# Side-chain changes in a minibinder for methylmalonyl-CoA mutase

The target is methylmalonyl-CoA mutase from Chloroflexota.

Target sequence: MRISKNMDKSLRVLIAKLGLDGHDRGALFLKRALTEHGFDVEYTGIRQTPISIAAQAKEFRADVVGISILSGAHMELIPRMIEQMEAVGMGEIPIIIGGIIPEIDRIELLEMGVVGIFGPGSKTNDIVTKLLEIKSLVNKKR

Starting binder: MTDYEIFMKLVEFYDAKTLLKMYENHARQNPDLTPDETARDVANFFGESYPEKMEKFLKAIGLL

Co-folded model of the target and the binder:
């Protein structure tokens, strides 16, 4: 049954560290926590470029890309990331961002189509809630 | 020119405050790196992220 198959599919989540930050304890913790909540999670490793993340998202067939970015380079790298996702045919895949993002930049990123932004005080459950919303929307597109 | 001096020219060429922020963060996280090593890492990341922009810059300063 097509509806039953769609409801049983795990949402495929790519977690990516965009930029030169070499610290991934948070990303590894998030991968474990989201996997425990039933998501199909892959992690890129540290120090990824927009080009490399888009390639990995395509190869993994990601349903959503979660970007961790702490370098302050988000207003340069996220638009490039969106561009590279479009270049590999993944332009409709939602992007969520975790990191230190000033309020004025949050507004601009949301206007570019980012679907969620999570600061340092965000809890894992907030991210899970967003992912379940995305999963529901993916399941309703038939 | 040192790698740091080339990097600062790259920042100037694109008015790239973001690259300067990346340099500062990278230096802070890696205090054992020299300014040249830090600049090289950031410039290499930029070149991998924006190969056409790096090529244009290198041509403009006579290094390509």
């Amino acid at each position: 049954m097509r509806i039953s198959k769609n409801m049983d599919k795990s949402l495929r989540v790519l977690i990516a560290k965009l930029g030169l930050d070499g610290h991934d304890r948070g990303a590894l913790f998030l991968k474990r926590a989201l996997t425990e909540h039933g998501f199909d999670v892959e992690y890129t490793g540290i120090r990824q470029t927009p080009i490399s993340i888009a390639a990995q998202a395509k190869e993994f067939r990601a349903d959503v890309v979660g970007i961790s970015i702490l370098s302050g380079a988000h207003m340069e790298l996220i638009p490039r990331m969106i561009e590279q996702m479009e270049a590999v045919g993944m332009g409709e895949i939602p992007i969520i961002i975790g990191g230190i993002i000033p309020e004025i930049d949050r507004i601009e990123l949301l206007e570019m189509g980012v679907v969620g932004i999570f600061g340092p005080g965000s809890k894992t459950n907030d991210i899970v809630t967003k992912l379940l919303e995305i999963k529901s929307l993916v399941n309703k597109k038939r | 020119m040192t790698d740091y001096e080339i990097f600062m020219k790259l920042v100037e060429f694109y008015d790239a405050k973001t690259l300067l922020k990346m340099y500062e963060n990278h230096a802070r996280q890696n205090p054992d790196l020299t300014p040249d090593e830090t600049a090289r890492d950031v410039a290499n990341f930029f070149g991998e992220s924006y190969p056409e922009k790096m090529e244009k810059f290198l041509k403009a300063i006579g290094l390509l």

All structures and all shifts in binding described here are computed, and none has been checked by experiment.

## 1. T18R+D41F

T18R+D41F is predicted to bind more weakly than the starting design. The binder's Thr18, on helix 2, rests against target Ala73 and Glu76, while its Asp41 grazes target Leu20. Arginine could in principle pair with Glu76, but the variant cannot be placed reliably, so its contacts are unknown.

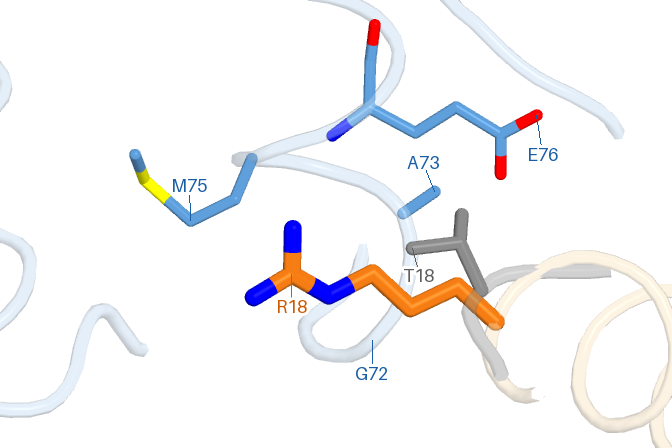
T18R, with the old side chain gray, the new one orange, and target Gly72, Ala73, Met75 and Glu76 blue. Throughout, dashed lines are the polar contacts of just the one model drawn; the description keeps to bonds found in a majority of the models.

## 2. Q29M+F45I+S49G

With Q29M+F45I+S49G, the modelled interaction gets weaker. Binder Gln29 originally hydrogen-bonds to target Asp21, and binder Phe45 lies against target Gly19, Leu20, Gln48, Thr49 and Leu77. The new arrangement is uncertain, but methionine cannot replace that bond, isoleucine covers less surface, and glycine may loosen helix 3.

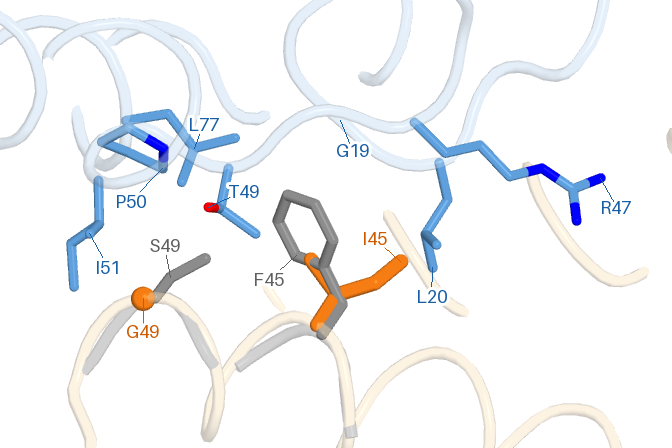
F45I+S49G overlaid on the earlier pose, near target Leu20, Thr49 and Leu77.

## 3. V42L+E48D+Y50L

V42L+E48D+Y50L is expected to reduce affinity. In the starting binder, Val42 touches target Leu20, Glu48 skims the interface, and Tyr50 meets target Glu76 and Arg80, hydrogen-bonding to the Glu76 backbone. No dependable pose emerges, and losing the tyrosine ring is only one possible cause.

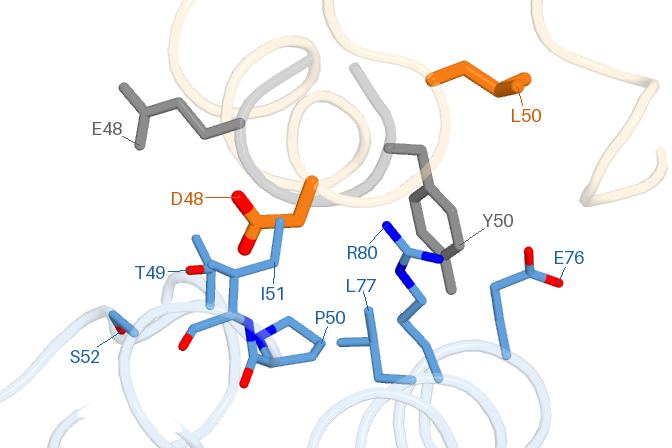
E48D+Y50L overlaid on the earlier pose, near target Thr49, Glu76 and Arg80.

## 4. S49Q

Predicted binding is weaker with S49Q alone. Binder Ser49 hydrogen-bonds to target Arg80 through its backbone, which glutamine could also do. The model settles on no clear complex, but the result suggests that a longer side chain fits poorly at this end of helix 3.

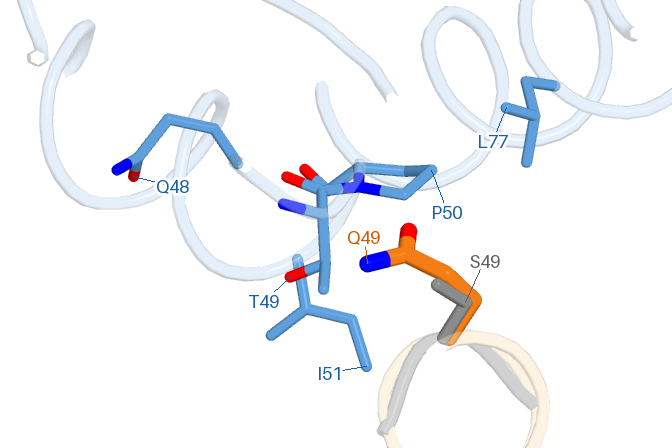
S49Q overlaid on the earlier pose, near target Thr49, Pro50 and Ile51.

## 5. K21H+F45N

The K21H+F45N variant is less likely to bind, by the model. Binder Lys21 originally contacts target Gly72, while binder Phae45 spans target Leu20 and Leu77. A small, polar asparagine is probably a poor partner for those leucines, though the new contacts are unresolved and histidine may contribute.

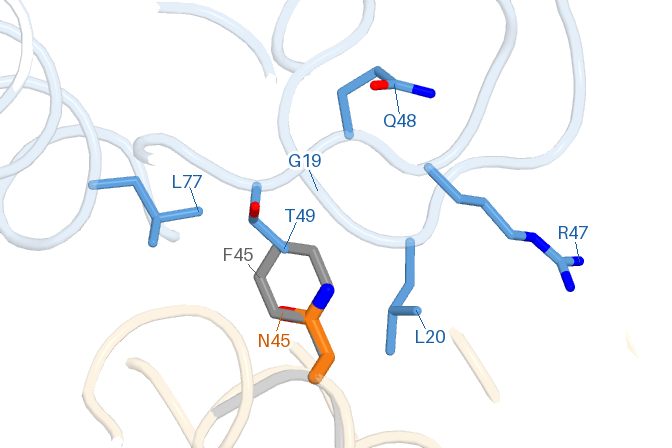
F45N overlaid on the earlier pose, near target Leu20, Thr49 and Leu77.

## 6. S49I+Y50K

S49I+Y50K weakens the modelled interaction. Both original binder residues engage target Arg80, and their replacements cannot be positioned with confidence. Lysine may be repelled by that arginine, and branched isoleucine may crowd the space that serine occupies.

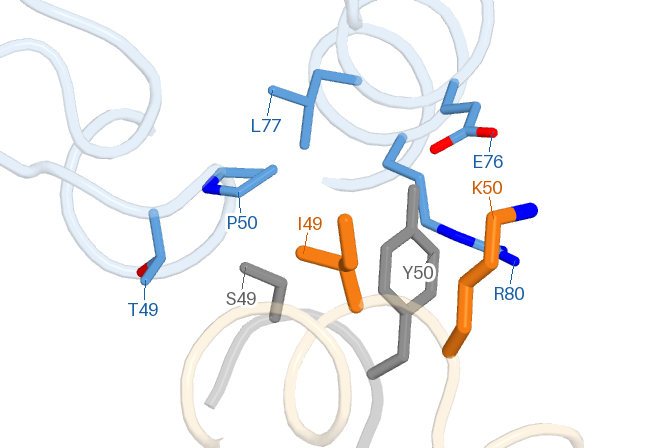
S49I+Y50K beside target Pro50, Glu76 and Arg80.

## 7. M22R+V42A+Y50M

M22R+V42A+Y50M is predicted to bind more weakly. Binder Met22 and Val42 both meet target Leu20, with Met22 also reaching target Ala73. Adding charge and trimming a side chain may spoil this nonpolar patch, while Y50M removes the ring beside target Arg80. No trustworthy structure separates these possibilities.

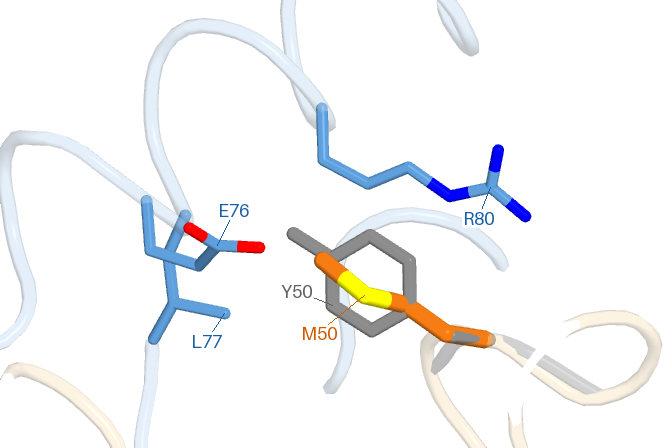
Y50M overlaid on the earlier pose, near target Glu76, Leu77 and Arg80.

## 8. V42W+S49E+P51V

Lower affinity is expected from V42W+S49E+P51V. Binder Pro51 originally sits against target Ile51, and valine would relax its backbone constraint. Tryptophan may be too large beside target Leu20, and glutamate again lengthens binder position 49. With no reliable pose, these remain inferences.

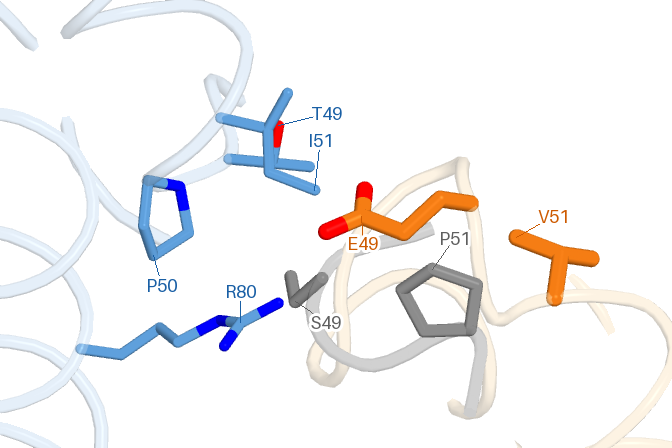
S49E+P51V overlaid on the earlier pose, near target Pro50, Ile51 and Arg80.

## 9. T18F+V42H+Y50Q

By the model, T18F+V42H+Y50Q makes binding less likely. It enlarges the binder residue facing target Ala73 and puts more polar groups where valine meets target Leu20 and tyrosine meets target Arg80. Poorer nonpolar packing is plausible, although the variant's placement is uncertain.

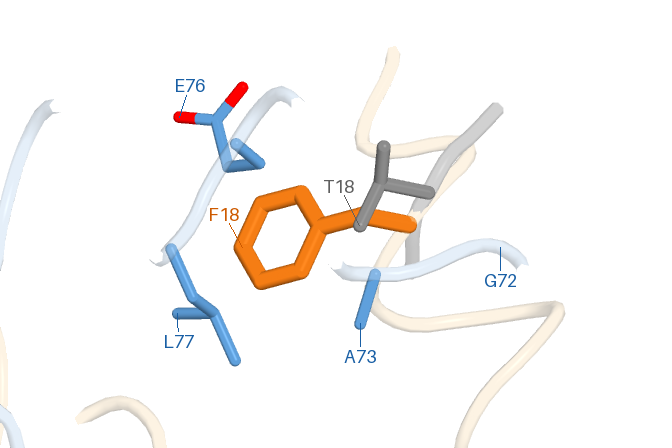
T18F beside target Gly72, Ala73, Glu76 and Leu77.

## 10. F45M+E48H

F45M+E48H leaves predicted binding about the same, so the starting design is retained. Binder Met45 keeps the contacts with target Gly19, Leu20, Thr49 and Leu77, though not Gln48, and binder His48 settles against target Thr49. Elsewhere, contacts are traded: for example, binder His26 replaces Met22 against target Leu20. Long, flexible methionine seems able to stand in for the ring, at least alongside His48.

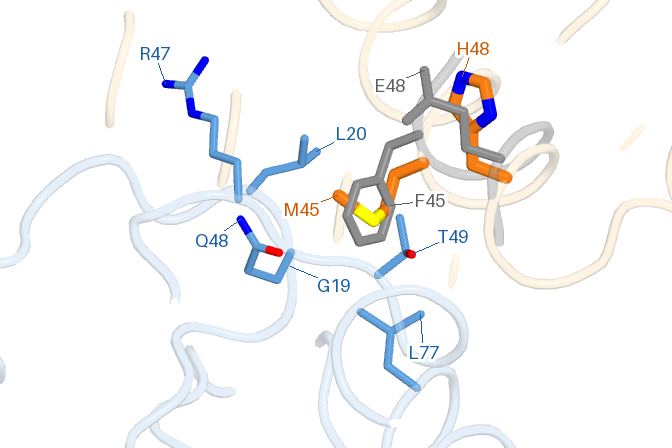
F45M+E48H beside target Gly19, Leu20, Thr49 and Leu77.

## 11. D41W+V42K+F45L

The modelled interaction gets weaker with D41W+V42K+F45L. All three binder positions lie near target Leu20, and the altered helix finds no convincing fit. Lysine's charge may be unwelcome there, but the bulky tryptophan or the shorter reach of leucine could also matter.

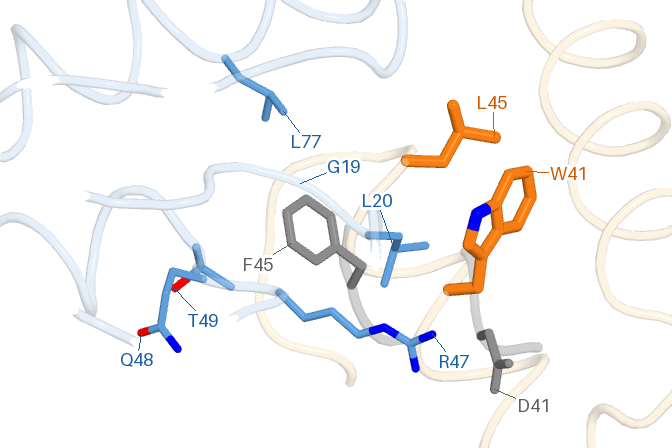
D41W+F45L overlaid on the earlier pose, near target Leu20, Arg47 and Leu77.

## 12. N25Q

N25Q is predicted to bind much more tightly and becomes the best design so far. Binder Gln25 keeps the hydrogen bond that asparagine makes to the backbone of target Ser71, and binder Gln29 gains one to target His23. The extra methylene may let the amide reach its partner while helix 2 sits more comfortably.

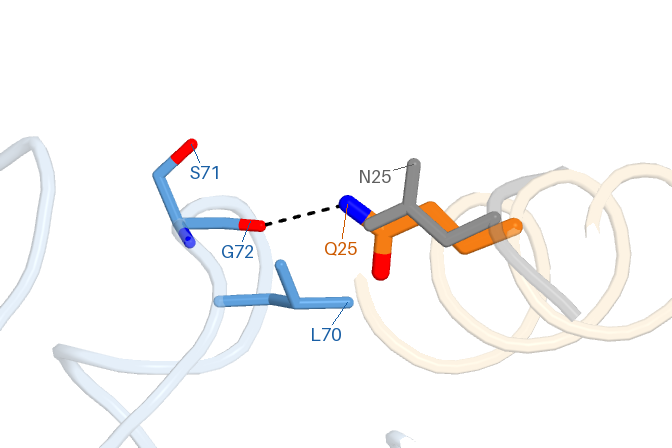
N25Q beside target Leu70, Ser71 and Gly72.

## 13. Y50W

Adding Y50W to the N25Q design makes predicted binding far weaker, and the variant is set aside. Binder Tyr50 hydrogen-bonds to the backbone of target Glu76 and leans on target Arg80. Tryptophan is larger and lacks the hydroxyl, but without a credible pose the cause stays open.

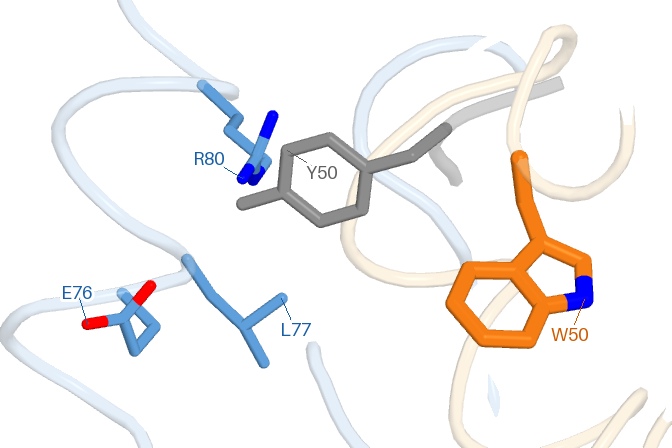
Y50W beside target Glu76, Leu77 and Arg80.

## 14. E48Q+Y50W

E48Q+Y50W is expected to enhance affinity over the N25Q design, and both substitutions are carried forward. Binder Trp50 gives up the tyrosine's hydrogen bond and lies across target Glu76, Leu77 and Arg80, a surface that may suit a broad ring. Binder Gln48, like the glutamate before it, only brushes target Thr49 and Ile51.

E48Q is the sole difference from variant 13, so removing this charge appears to change how tryptophan is tolerated. The contacts at binder position 48 do not explain why.

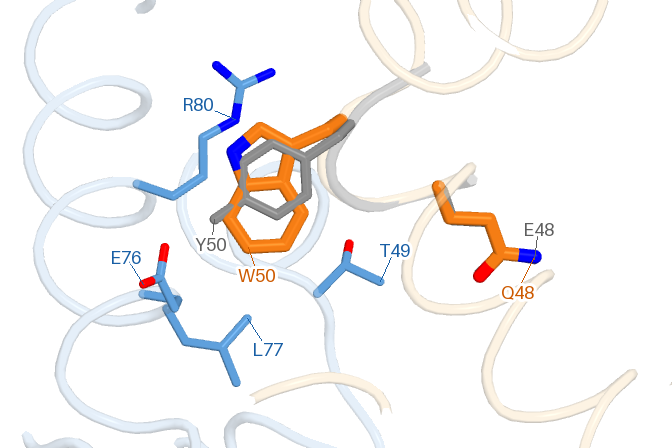
E48Q+Y50W beside target Thr49, Glu76, Leu77 and Arg80.

## 15. D15K+T18F+Q29Y

With D15K+T18F+Q29Y, the modelled interaction gets stronger, and all three join the best design so far. Binder Phe18 meets target Ala73 and Glu76 as threonine does, perhaps with more nonpolar surface. Binder Tyr29 stays against target His23 but loses glutamine's hydrogen bonds to target Asp21, His23 and the Gly22 backbone.

Binder His26 gains contact with target Leu20, while binder position 15 makes no lasting contact before or after. Better packing may outweigh the lost bonds, but no single substitution can take the credit.

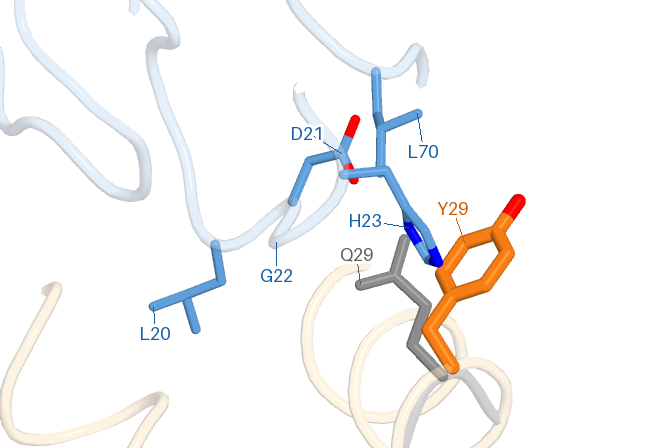
Q29Y beside target Asp21, Gly22 and His23.

## 16. V42F+F45Q

V42F+F45Q is predicted to bind far more weakly than the best design so far and is not kept. Binder Val42 and Phe45 both cover target Leu20. Phenylalanine may overfill the valine's space, and glutamine brings a polar amide to a largely nonpolar patch, though the resulting complex is ill-defined.

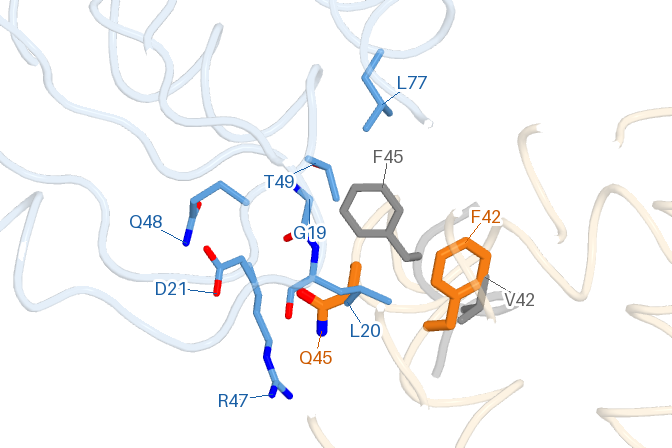
V42F+F45Q overlaid on the earlier pose, near target Leu20, Thr49 and Leu77.

## What the target asks of a binder

The best design overall is variant 15, carrying D15K+T18F+N25Q+Q29Y+E48Q+Y50W, with much stronger predicted binding than the start.

Final binder: MTDYEIFMKLVEFYKAKFLLKMYEQHARYNPDLTPDETARDVANFFGQSWPEKMEKFLKAIGLL

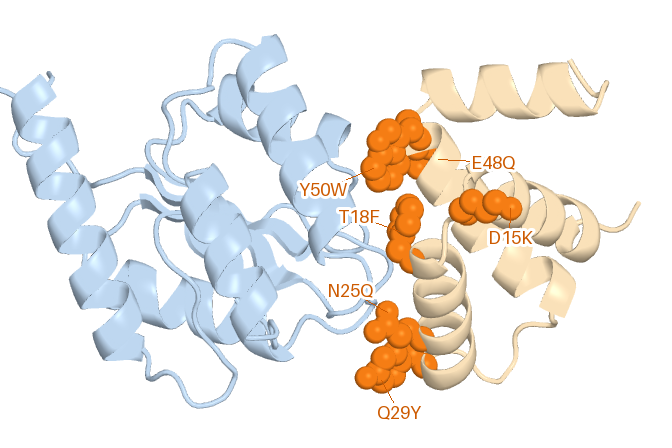
The final complex, with the target pale blue, the binder pale orange and the substituted side chains as orange spheres.

On binder helix 2, the predictions favor glutamine at 25, reaching the backbone of target Ser71. They also favor aromatic residues at binder positions 18 and 29, against target Ala73 and His23 respectively, when introduced together with Lys15.

Target Leu20 is covered by binder Met22, His26, Val42 and Phe45. Here the predictions favor a compact nonpolar residue at 42 and phenylalanine at 45, with methionine a possible alternative. Near target Arg80, they favor a small serine at binder position 49 and an aromatic ring at 50, with tryptophan helping only alongside binder Gln48. In the final model, binder Pro51 rests on target Ile51, and binder Glu52 forms a salt bridge with target Arg80.

The predictions argue against added charge at binder position 22 or 42, polar amides at 45, larger residues at 49 and nonaromatic ones at 50. Most of these warnings come from combined substitutions, so they are less certain for any single position.